Refining a nanobody against ThiS

A lone histidine sits in a loop at one edge of this site, next to a stretch of strand carrying small and aliphatic side chains. The target is the thiamine biosynthesis protein ThiS from Bacteroidales, and the binder is a nanobody. Structures and changes in binding all came from computational prediction, with nothing measured at the bench.

Target: MKVFLNHQEICVGSRVTLRDLLAGRSMTGDGTSVAVNNRIVDKEEWRETFLANGDKVTVIKSVGIK

Starting nanobody: QVQLQESGGGLVQAGGSLRLSCAASGNIPSISFWGWYRQAPGKEREFVASILLDGNTNYADSVKGRFTISRDNAKNTVYLQMNSLKPEDTAVYYCAVLVLDRGGGGWVEEYWGQGTQVTVSS

The two are predicted to dock like this:
């Protein structure tokens, strides 16, 4: 299936979670904020959020110097 | 309430170069993501390049090694240096900014420029 990550079309497998997508692209670190179809998804929900064909995923990483 | 203005488009011969600019104005939050996209006639809009606040860049395979994205945070401006231009690069180029509005119940806000035409003649 295909999804849109920051308006970039990417192909993913079936039954892919948001956590799977982010891990495959090294985007699971601290300071990462994610939305699916314009609604923010908190990190504790990433493993339970399944992606559908045509989903819009928005990932923004704040600069985390702590 | 971010307003984006692209500039720097034009007509250029194949092998030439252009530099696009995208300036942000208005009520500017801290911008974490800037992207360049393009749309050729009769085609869907496609991703070109992006830059994050930390300076991390990403490019479409079709432009890698030819295009360079950069940002000037003091001017709230992002640039796209386009070298070795090909006729297939002909498109309207759009700048986009993505912001997470945490005060608005956790919603994504997208701001798009009006586009600048790039035409590469053979």
């Amino acid at each position: 299936m295909k999804v849109f990550l920051n308006h970039q079309e990417i192909c993913v497998g079936s039954r892919v979670t948001l956590r799977d997508l982010l891990a495959g692209r090294s985007m699971t670190g601290d300071g990462t904020s994610v939305a699916v179809n314009n609604r923010i998804v908190d990190k504790e929900e990433w493993r339970e959020t399944f992606l559908a064909n045509g989903d819009k995923v928005t990932v923004i990483k704040s600069v985390g110097i702590k | 309430q971010v307003q984006l203005q692209e500039s720097g488009g034009g007509l250029v011969q194949a092998g030439g170069s252009l530099r696009l600019s995208c300036a942000a104005s208005g009520n500017i939050p801290s911008i974490s993501f800037w992207g360049w996209y393009r749309q050729a006639p009769g085609k869907e809009r496609e991703f070109v390049a992006s830059i994050l606040l930390d300076g991390n860049t990403n490019y479409a395979d079709s432009v890698k090694g030819r295009f360079t994205i950069s940002r000037d945070n003091a001017k709230n401006t992002v640039y796209l240096q386009m070298n070795s231009l090909k006729p297939e690069d002909t498109a309207v180029y759009y700048c986009a900014v993505l912001v997470l509005d945490r005060g608005g119940g956790g919603w994504v806000e997208e701001y798009w420029g009006q586009g600048t035409q790039v035409t590469v003649s053979s």

Numbering is sequential along each chain, with no antibody scheme applied. That histidine, target H7, initially met binder Y37, E110 and W112. Mutations were always in the nanobody, and each mutant was compared with its parent, the best design up to that point.

The L98N/R102K/E110L mutant looked like a worse binder than the parent in the prediction. It had no reliable pose. In CDR3, L98 had packed on target N6 and T58, while R102 only grazed target S33. E110 had hydrogen-bonded to target H7 and formed a salt bridge with K56, neither of which a leucine side chain can do.

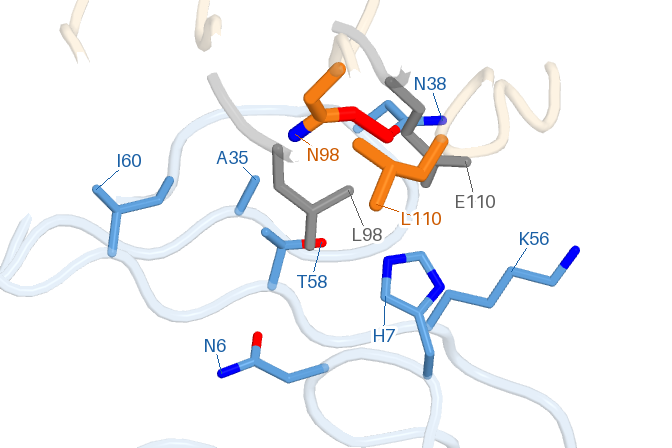
E110L and L98N near target N6, H7, K56 and T58, with old side chains gray, new ones orange and target residues blue. Only one of the repeated predictions is pictured each time, with dashes for its possible hydrogen bonds; the description keeps to bonds found in a majority of the models.

Predicted affinity after L53M/R102V/V108A stood about level with the parent's. CDR2 position 53 lost its contact with target V63, and V102 found no steady partner. V108 had packed on target N38 and T58; the alanine kept T58 and added a backbone hydrogen bond to it. The pose changed, however, so this said little about individual side chains.

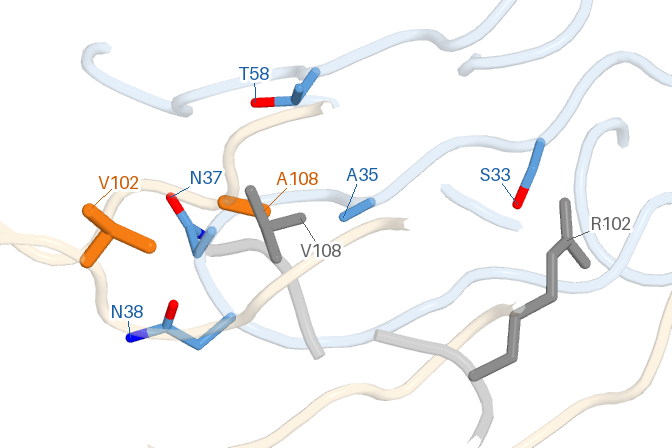
V108A and R102V with target S33, N38 and T58.

With L98I/L100F/E110M, computed affinity decreased. No pose could be trusted. Binder L100 had lain against target S33, I40 and I60, where a rigid ring may fit less easily, but the mutant also branched position 98 and gave up the charge at 110.

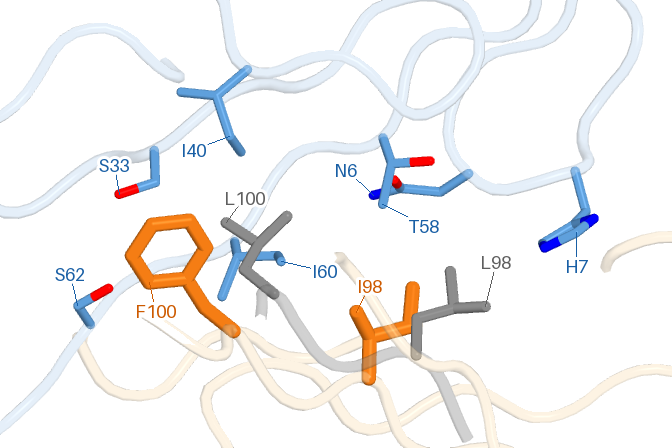
L100F and L98I with target N6, S33, I40, T58 and I60.

When F33Y/D54L/L100P was modeled, the complex was destabilized. Its geometry was uncertain. F33, in CDR1, had rested on target N6, and D54, in CDR2, had no steady contact. Proline at 100 would restrict the backbone and offer less reach toward the target's isoleucines, a plausible cost.

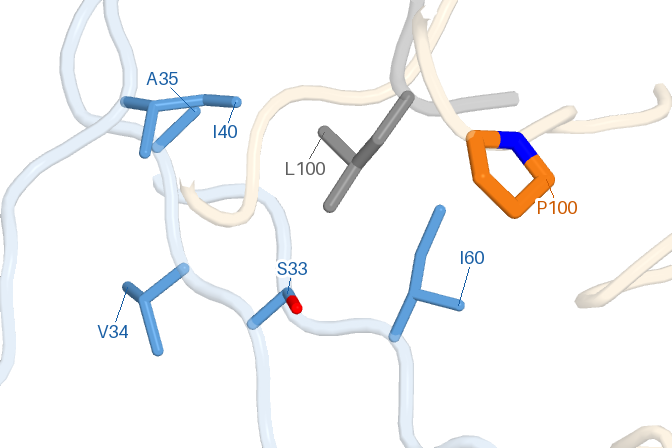
L100P laid onto the parent's pose, with target S33, I40 and I60.

F33I/L98K/V108Q appeared to impair predicted binding. The model settled on no arrangement. Two hydrophobic residues flanking target T58 had become charged or polar, and the ring against target N6 was gone; any of these could have mattered.

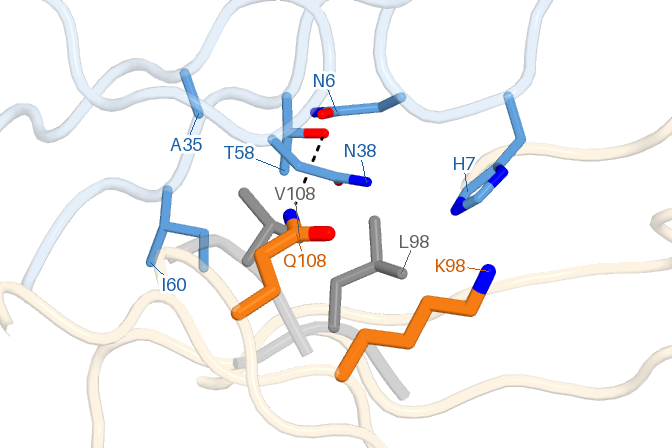
V108Q and L98K with target N6, N38 and T58.

Modeled binding under L100D/R102N was impaired. Again the docking was unreliable. Since R102 had hardly touched the target, I suspected the aspartate, as a carboxylate is costly to bury against target I40 and I60.

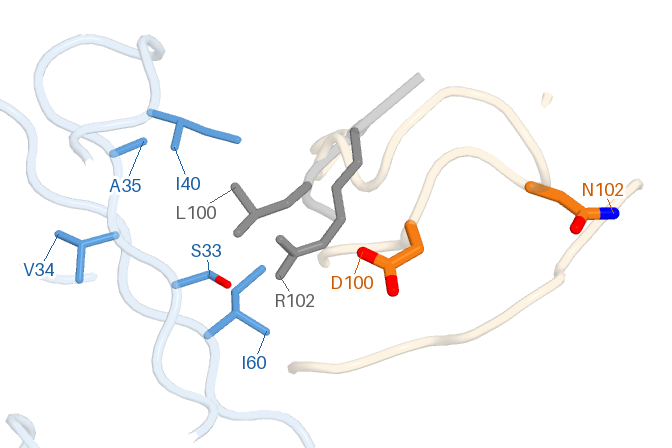
L100D and R102N laid onto the parent's pose, with target S33, I40 and I60.

The S32T/L98D/L100Y mutant was predicted to bind about as well as the parent. It lacked a credible pose, though. It altered S32, the CDR1 contact with target I60, along with both CDR3 leucines. The contacts did not explain the tie, which was weak evidence that a charge or ring fits here.

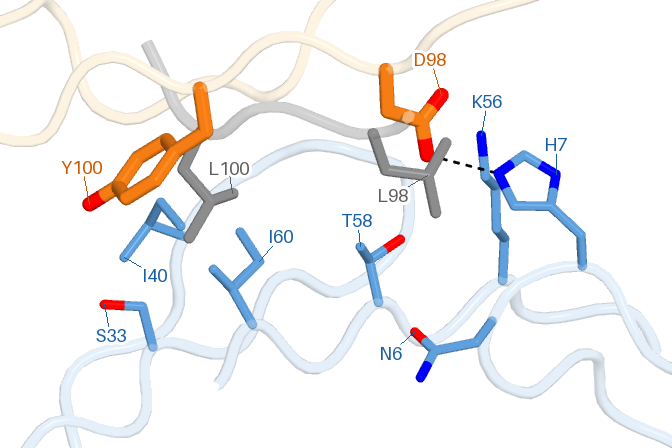
L100Y and L98D with target N6, I40, T58 and I60.

Expected affinity after S32A/L100F stood below the parent's. The binder could not be placed with confidence. Both original residues had touched target I60, and although phenylalanine at 100 had now accompanied two losses, it was never tested alone.

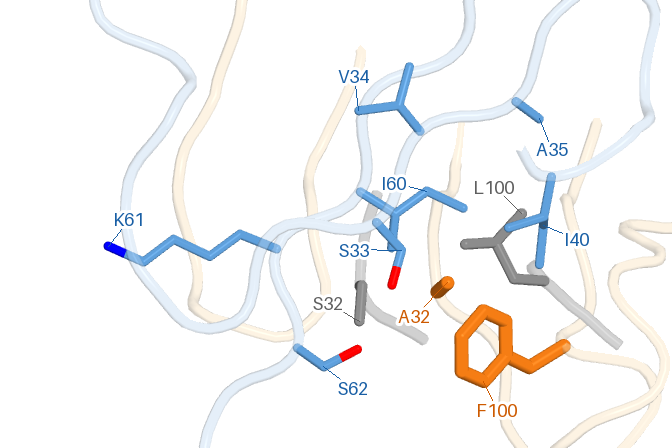
L100F and S32A with target S33, I40 and I60.

As a result of S32L/N58T/V99I, predicted affinity decreased. No dependable pose emerged. The mutations added bulk at 32 and at CDR3 position 99, both near target I60, and replaced the CDR2 asparagine that had hydrogen-bonded to target Q8. Crowding or the loss of that bond might have been responsible.

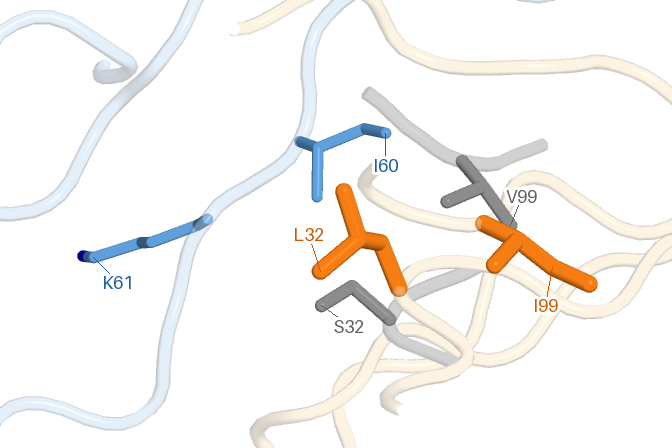
S32L and V99I laid onto the parent's pose, with target I60 and K61.

Modeling F33I/L53F/L98Q gave a less stable complex. Its pose was ill defined. Binder F33 and L98 had both packed on target N6, and L53 on V63. As with the earlier F33I mutant, changing both partners of N6 together may have loosened that edge.

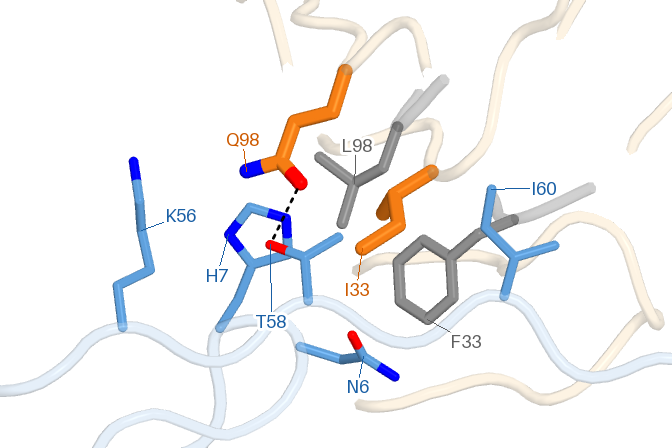
L98Q and F33I with target N6, H7 and T58.

L52Y/L100M appeared to improve computed binding. In CDR2, L52 had made no steady contact, whereas the tyrosine hydrogen-bonded to target N6 and packed on M27 and V59. M100 kept the leucine's partners, target S33, I40 and I60, and added V34, A35 and T58. A flexible, unbranched chain seemed to suit that surface, though either mutation could have driven the gain. This became the parent.

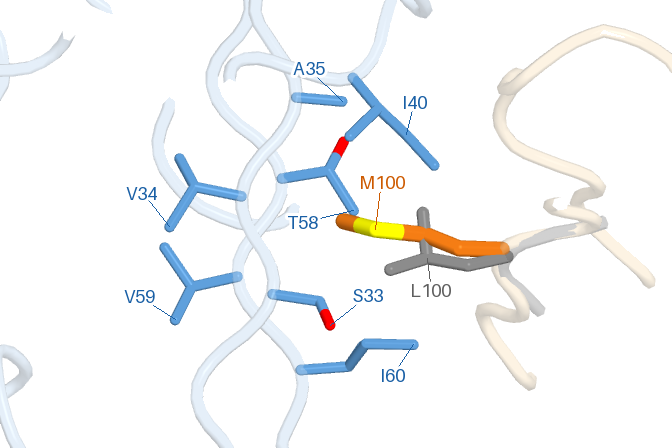
L100M with target S33, V34, A35, I40, T58 and I60.

Predicted binding under S32N/G106P/E110D was impaired. N32 packed on target I60, which the serine now only brushed, and P106 in CDR3 kept the glycine's backbone hydrogen bond with target I40. D110 retained target H7 and K56 and added a hydrogen bond to N38. Binder W107 and V108 gained contacts too, so the contacts did not account for the loss.

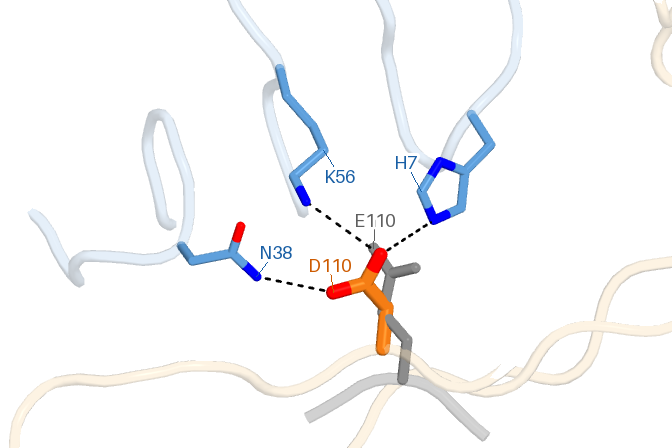
E110D with target H7, N38 and K56.

The S30T/D54P/G106P mutant looked like a worse binder in the model. T30, in CDR1, picked up target V63, and P106 added packing on I40. But D54, which in this parent formed a salt bridge with target K61, gave way to a proline with no steady partner. Binder Y52 also lost its bond to target N6, and M100 its contact with I40. The missing charge pair was one likely cost.

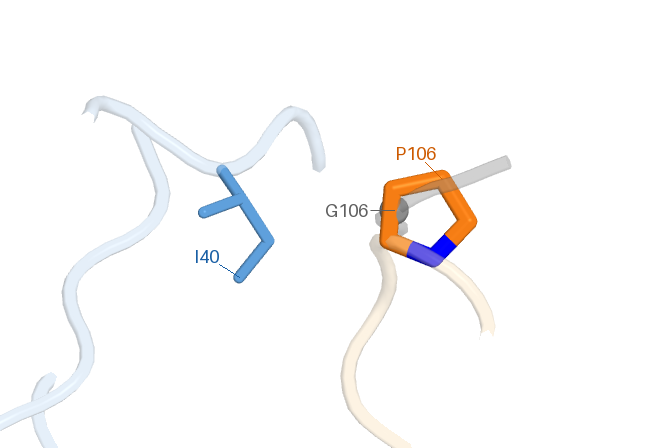
G106P with target I40.

Computed affinity after S32N/N56D/G104R stood above the parent's. N56, in CDR2, had no steady contact, but the aspartate packed on target K61 and formed a salt bridge with it. N32 only grazed target I60, CDR3 position 104 stayed free, and binder W107 gained target R39. A second acid near the lysine was the likeliest explanation, and all three mutations were carried forward.

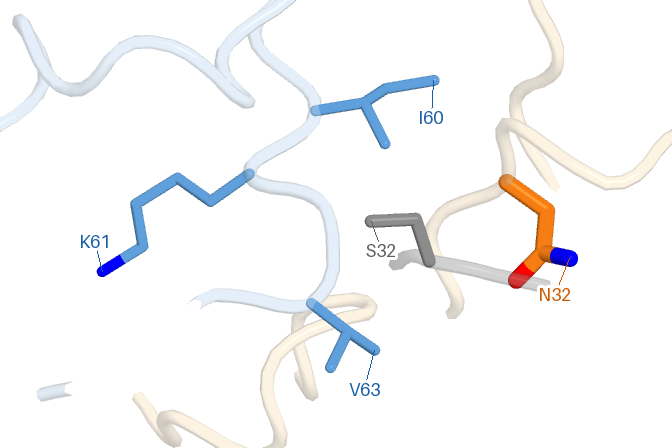
S32N with target I60, K61 and V63.

With G106P/E110D, predicted affinity fell sharply. P106 made a backbone hydrogen bond with target I40, which the glycine had only skimmed, and D110 again added N38 to its partners. Across the interface, however, binder I31, Y52 and L53 lost target I60, M27 and S62, respectively. The shorter acid may have drawn the nanobody toward N38 at the expense of CDR1 and CDR2.

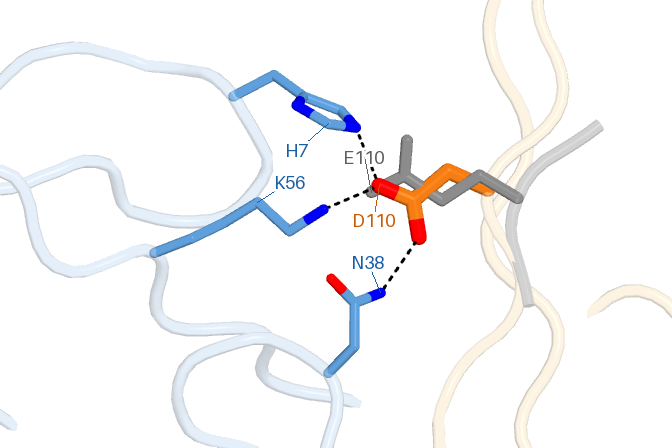
E110D with target H7, N38 and K56.

When Y52D/G106L was modeled, the complex was strongly destabilized. Y52 had been packing on target M27 and K61, and the aspartate held nothing steadily. L106 gained packing and a backbone bond with target I40, but binder L53 lost target S62 and L98 lost T58. Aspartate was perhaps too short, and too close to the acids at binder 54 and 56.

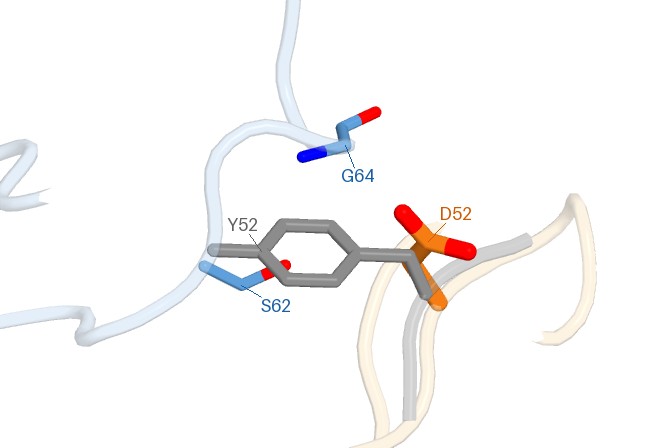
Y52D with target S62 and G64, the parent laid onto the mutant's pose.

F33W/V99T appeared to impair predicted binding severely. No convincing pose remained. F33 had bridged target N6 and I60, where an indole might be too large, although the polar threonine near I60 could also have contributed.

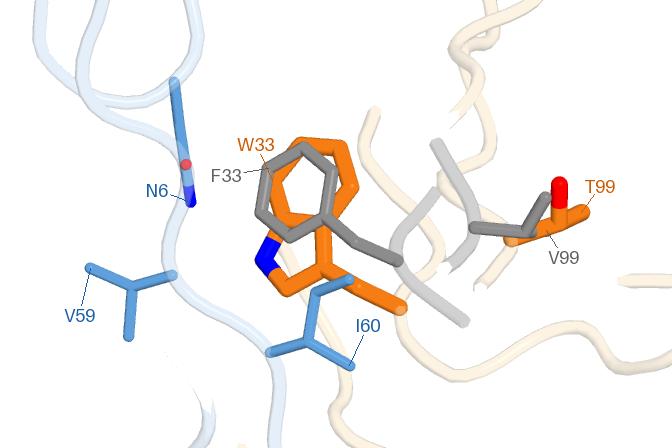
F33W and V99T with target N6, V59 and I60.

Modeled binding under Y52Q/G106P/E109S was improved. Q52 gave up the tyrosine's contact with target M27 but hydrogen-bonded to the backbone of V59 and K61 and packed on I60 and K61. A long, neutral amide is well suited to exposed backbone groups. P106 bonded to the target I40 backbone, and CDR3 position 109 had no steady contact before or after. Binder D54 gained target V63, while W107 let go of N38 and R39. Proline at 106 was evidently tolerable, which shifted suspicion for the earlier paired losses toward E110D. This mutant was kept.

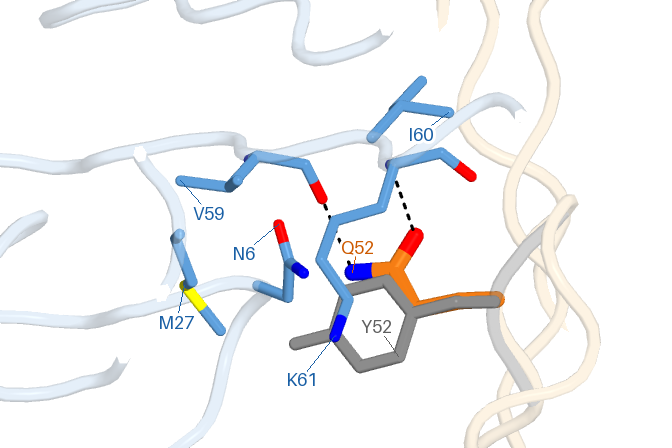
Y52Q with target V59, I60 and K61.

That mutant was the best overall, with a confidently modeled interface and far better predicted binding than the start. It carried S32N, L52Q, N56D, L100M, G104R, G106P and E109S.

Final nanobody: QVQLQESGGGLVQAGGSLRLSCAASGNIPSINFWGWYRQAPGKEREFVASIQLDGDTNYADSVKGRFTISRDNAKNTVYLQMNSLKPEDTAVYYCAVLVMDRGRGPWVSEYWGQGTQVTVSS

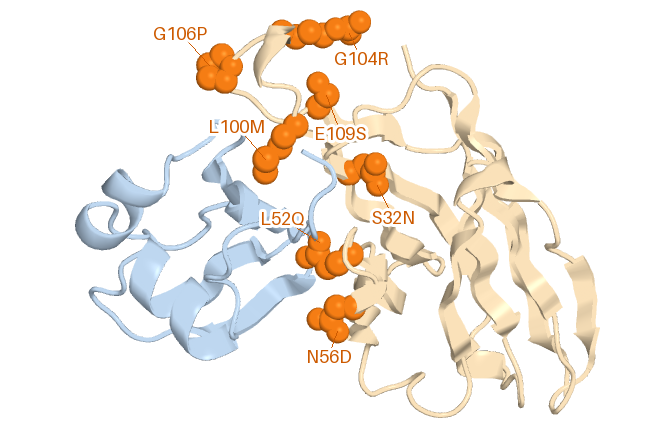
The final complex, with the target pale blue, the nanobody pale orange and side chains that differ from the start as orange spheres.

The predictions favored a flexible hydrophobic residue, methionine, at binder 100 across target S33 to A35, I40, T58 and I60, supported by F33 and L98 at target N6 and V108 at T58. Around target K61 they favored glutamine at 52 for the backbone and aspartates at 54 and 56 for the charge. Target H7 was enclosed by binder Y37, W112 and a glutamate at 110 that also reached target K56. Binder N58 bonded to target Q8, R102 paired with D42, and the backbone at 106 and 108 bonded to I40 and N38.

The models argued against shortening or neutralizing binder E110, replacing F33, putting aspartate at 52 or proline at 54, and putting phenylalanine, proline or aspartate at 100. No mutation was tested alone, so these preferences remain inferences from combinations.